Biochemist: Which surface of this Enterobacteriaceae zinc-binding dehydrogenase does the nanobody cover?

Target: ECFAIGAHAVRRAEIKAEQNVLVVGAGPIGLATAAIARAKGAHVVVADIDCLRRQHVVDHLAINVFDPTQEGFIAALSEVFGGELACVVLDATGNKASMSHDVNLIRHGGKIVFIGLYIGELVIDDPTFHKKETTLLSS

Starting nanobody: QVQLVESGGGLVRTGGSLRLSCAASGSSLDVGAMKWYRQAPGLQREWIATIDDDGDTYYASSVEGRFTGSRENEETVYLYLNNLEPEDTAVYYCEVATISSLDPYWGQGTQVTVSS

Structural biologist: A patch of helices and adjoining loops, with charged E18, R38 and K40 alongside nonpolar F3, A39 and L61. Every structure and outcome here is computed, not measured. Nanobody numbering runs sequentially along the chain.

Biochemist: What does the first candidate, T50K in CDR2, do?

Structural biologist: It underperforms badly in silico. Binder T50 hydrogen-bonds to target E18. Lysine might seem a match for that acid, but the candidate cannot be placed reliably, perhaps because the longer side chain lacks room.

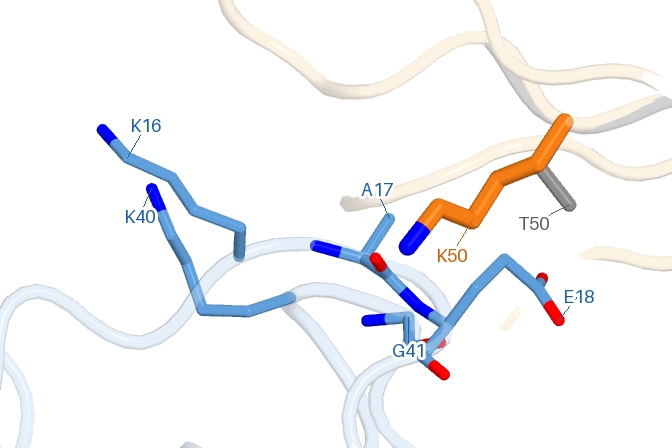
T50K overlaid on the parent pose, with the old side chain gray, the new orange, and target residues including E18 blue. The close-ups each come from a single predicted structure, whose polar contacts are dashed; only those that persist from model to model count as bonds in the text.

Biochemist: What about D52E, Y58F, I99S and S101G together?

Structural biologist: They are expected to reduce affinity sharply. In the parent sequence, Y58 rests against target A17 and E18, and I99 against target F3, while D52 and S101 make only glancing contact. Serine at 99 would sacrifice nonpolar surface, but no dependable pose emerges and no substitution can be singled out.

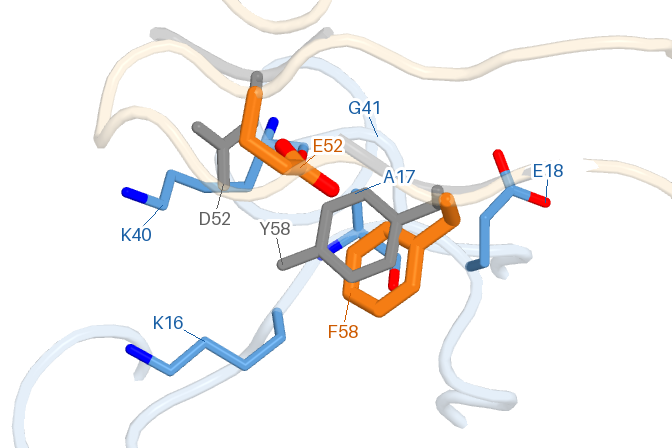
Y58F and D52E overlaid on the parent pose, near target A17, E18 and K40.

Biochemist: And D54F, A97V, I99L and D103S?

Structural biologist: This candidate also underperforms heavily in silico, and its placement is uncertain. It removes the aspartates that bond with target K40 and the A62 backbone, and reshapes the side chains meeting target R38 and F3. Any of these could matter.

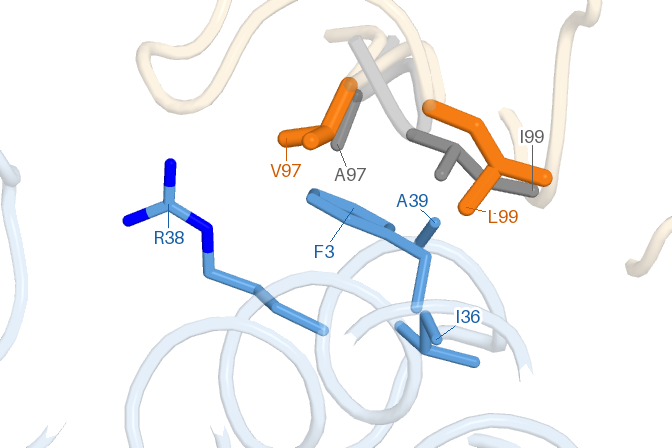
I99L and A97V with target F3, I36, R38 and A39.

Biochemist: How about G32D, D53E, L102K and D103I?

Structural biologist: Predicted affinity falls steeply. Binder L102 lies against target L61, so lysine would put charge on a nonpolar spot, while isoleucine cannot make a side-chain hydrogen bond to target A62. Without a trustworthy pose, those remain guesses.

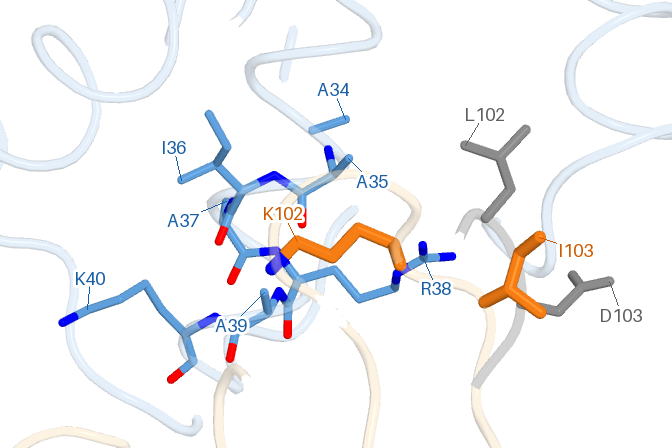
L102K and D103I overlaid on the parent pose, near target A35, R38 and A39.

Biochemist: And G32A, A33I, D53N and L102I?

Structural biologist: Again, a large loss of affinity is expected, with no convincing pose. Binder A33 and target A39 hydrogen-bond backbone to backbone, a close approach that isoleucine might obstruct. D53N also gives up a salt bridge to target K40, but the effects cannot be separated.

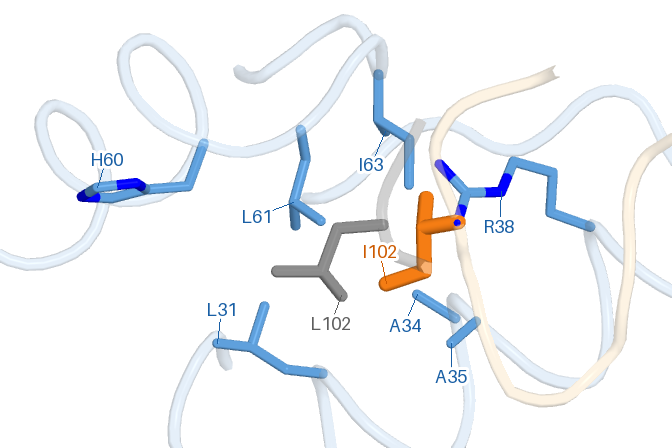
L102I overlaid on the parent pose, near target R38, H60 and L61.

Biochemist: What does S101V do in CDR3?

Structural biologist: It leaves predicted affinity about the same. Serine grazes target R38, whereas valine settles against target L61. Binder L102 loses its own contact with that leucine, suggesting an even trade, and the substitution is not kept.

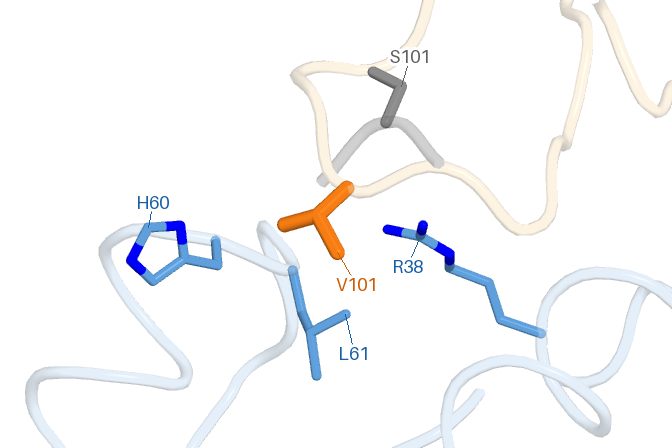
S101V with the parent overlaid on the new pose, near target R38, H60 and L61.

Biochemist: And D54S in CDR2?

Structural biologist: It roughly ties in silico, so the starting design remains the parent sequence. The salt bridge from position 54 to target K40 disappears and serine supplies no replacement, which suggests that this bridge contributes little.

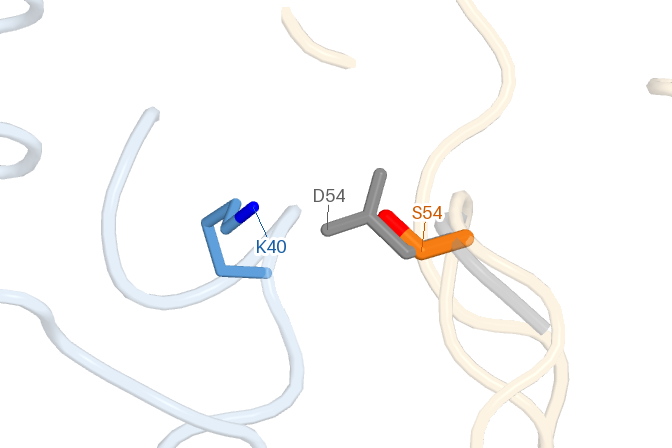
D54S with target K40.

Biochemist: What happens with T98P in CDR3?

Structural biologist: It outperforms by a wide margin in silico and becomes the parent sequence. Both threonine and proline only skim the target, but neighboring I99 gains contact with target I36, while binder D54 loses its salt bridge. Proline restricts the backbone, so it may hold the loop in a favorable shape.

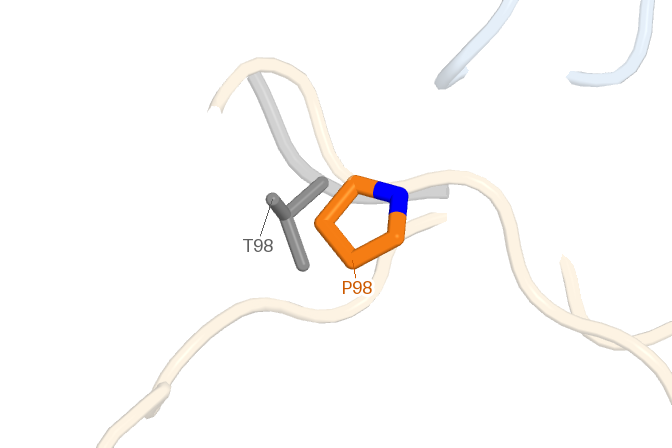
T98P, with no target residue close enough to draw.

Biochemist: On that background, what about D30G, A97Y, I99L and S101L?

Structural biologist: Together they are expected to enhance affinity, and all are carried forward. Binder L101 nestles among target L31, A34, A35 and L61, and exchanges serine's backbone hydrogen bond to target R38 for one to A62. Binder L102 lets go of target H60 and L61. The new Y97 still meets target R38, L99 covers target F3, A35 and I36, and position 30 stays off the interface. Added nonpolar contact plausibly helps, though this comparison credits only the group.

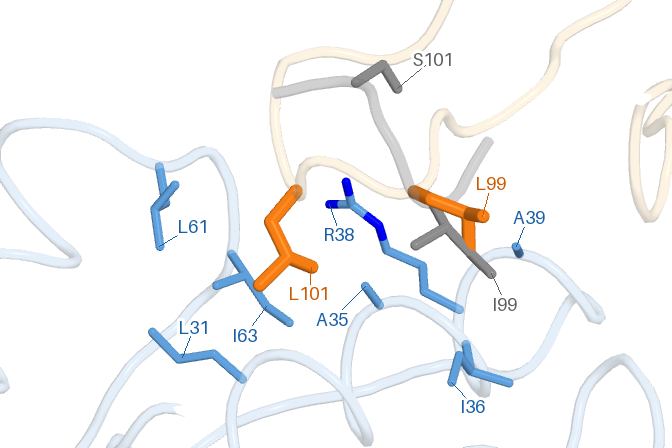
S101L and I99L with the parent overlaid on the new pose, near target L31, A35, I36 and L61.

Biochemist: And V31Y in CDR1?

Structural biologist: It underperforms severely in silico. Neither side chain holds a target contact, so the cause is unclear. It may be indirect: binder L99 loses target A35 and I36, although other contacts appear elsewhere.

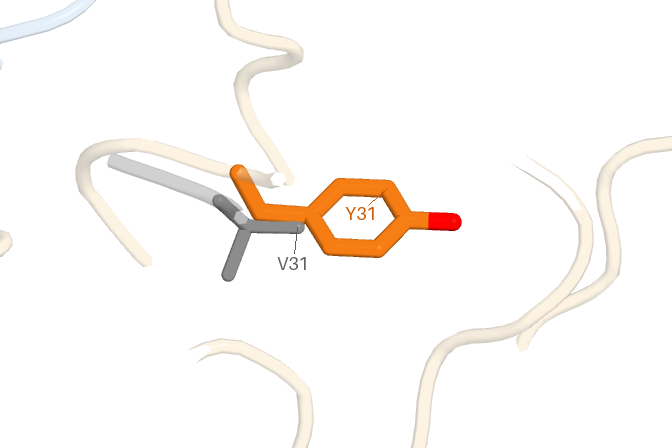
V31Y, with no target residue within drawing range.

Biochemist: What does L101Q do?

Structural biologist: It is expected to reduce affinity greatly. Glutamine keeps neither leucine's nonpolar contacts nor its backbone hydrogen bond to target A62. A polar amide probably suits that hydrophobic patch poorly.

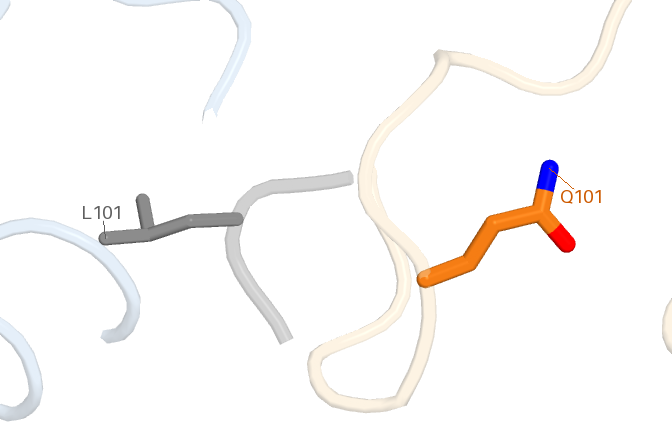
L101Q with the parent overlaid on the new pose and no target residue near enough to draw.

Biochemist: And L101S, restoring the original residue?

Structural biologist: That too underperforms markedly in silico. Serine loses the same contacts, and the return of binder L102 to target H60 and L61 does not compensate. This reversion isolates leucine at 101 as valuable in this parent sequence.

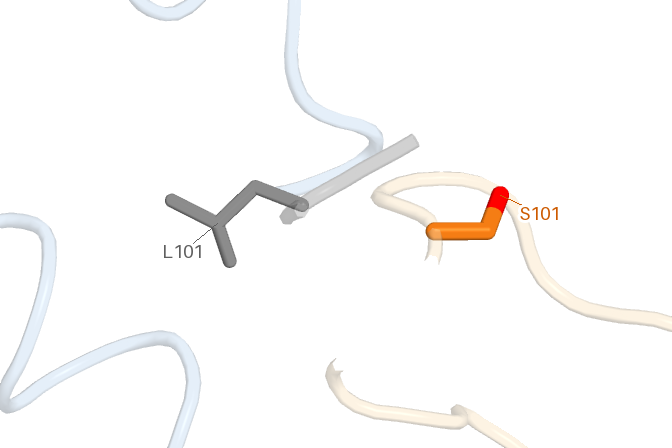
L101S with the parent overlaid on the new pose and no target residue in drawing range.

Biochemist: How does D103R fare?

Structural biologist: It outperforms in silico and joins the parent sequence. Aspartate only brushes target A62, and arginine has no stable target partner, so the benefit looks indirect. Binder E95 gains a salt bridge to target R38, and Y97 reaches target A39. These may outweigh the apparent costs: binder K35 sits near the like-charged R38, D53 loses its bridge to target K40, and L101 no longer holds steady contact.

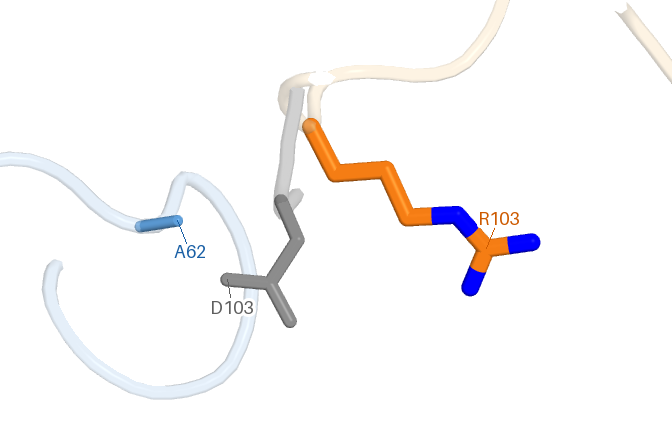
D103R with target A62.

Biochemist: What about Y97F, L99I, L101S and R103G?

Structural biologist: Expected affinity drops a long way. Binder Y97 lies against target R38, A39 and L61 and hydrogen-bonds to the L61 backbone. Phenylalanine, lacking the hydroxyl, retains only R38. The binder's E95 salt bridge also goes, but with simultaneous substitutions the blame stays unassigned.

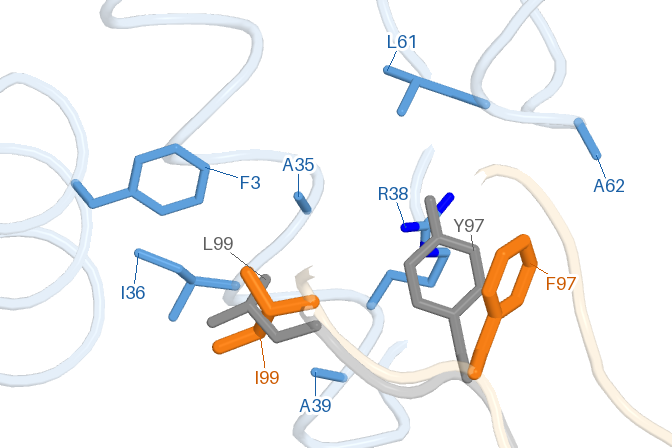
L99I and Y97F with target F3, R38, A39 and L61.

Biochemist: And L99G alone?

Structural biologist: It underperforms in silico. Leucine spans target F3, A35, I36 and A39, a surface glycine hardly reaches. Binder L102 picks up contact with F3, apparently too little to replace the missing side chain.

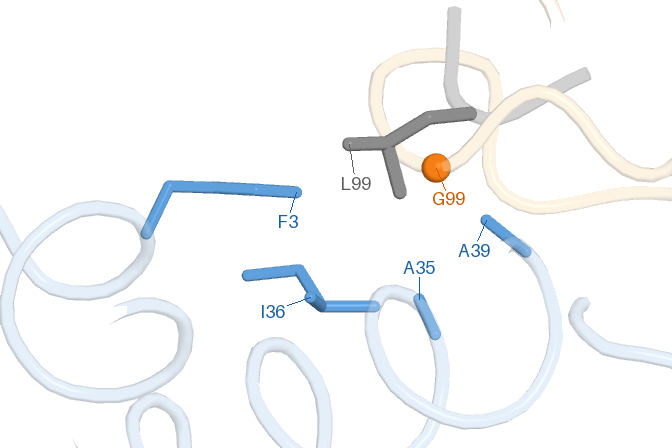
L99G with target F3, A35, I36 and A39.

Biochemist: What comes of L102M?

Structural biologist: Predicted affinity is essentially unchanged, so leucine stays. Methionine turns light contact into firmer packing against target F3, A35 and L61, but binder L99 loses target A39, possibly offsetting the gain.

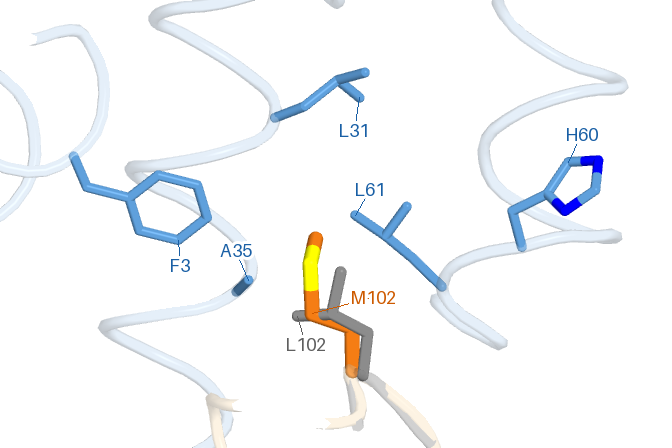
L102M with target F3, A35, H60 and L61.

Biochemist: And L99P?

Structural biologist: It is expected to reduce affinity. Proline keeps target A39 but gives up F3, A35 and I36. As with glycine, the likely problem is insufficient reach across the nonpolar surface.

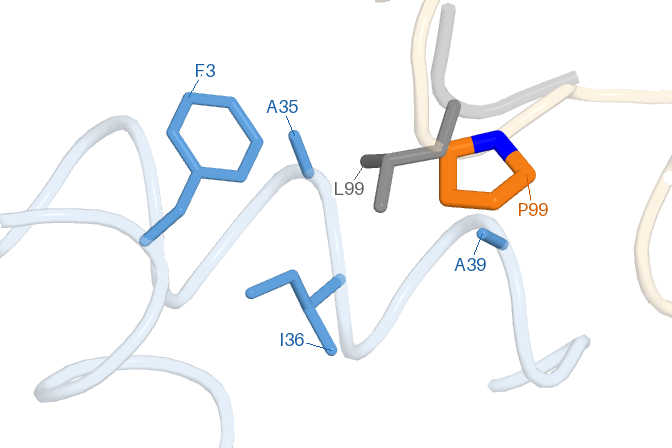
L99P with target F3, A35, I36 and A39.

Biochemist: Which candidate comes out best overall?

Structural biologist: The one carrying D30G, A97Y, T98P, I99L, S101L and D103R. It far outperforms the starting design in silico, and its interface is predicted with confidence.

Its sequence: QVQLVESGGGLVRTGGSLRLSCAASGSSLGVGAMKWYRQAPGLQREWIATIDDDGDTYYASSVEGRFTGSRENEETVYLYLNNLEPEDTAVYYCEVYPLSLLRPYWGQGTQVTVSS

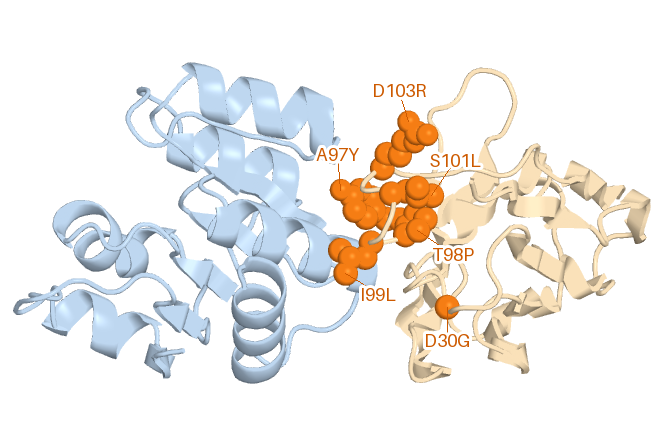
The final complex, with the target pale blue, the binder pale orange and side chains that differ from the start as orange spheres.

Biochemist: So what does this target want from a binder?

Structural biologist: The predictions favor surrounding target E18 with a salt bridge from binder K35, hydrogen bonds from W47 and T50, and the ring of Y58, while binder A33 pairs with the backbone of target A39. In CDR3, they favor an acid at 95 facing target R38, tyrosine at 97 reaching the target L61 backbone, proline at 98, and leucine at 99 across the nonpolar patch around target F3. Leucine at 101 and arginine at 103 are also preferred, although neither holds a steady contact in the final model.

They argue against lysine at binder position 50, tyrosine at 31, glycine or proline at 99, and polar replacements for L101. A new contact seems to offer little when a neighbor loses one in exchange.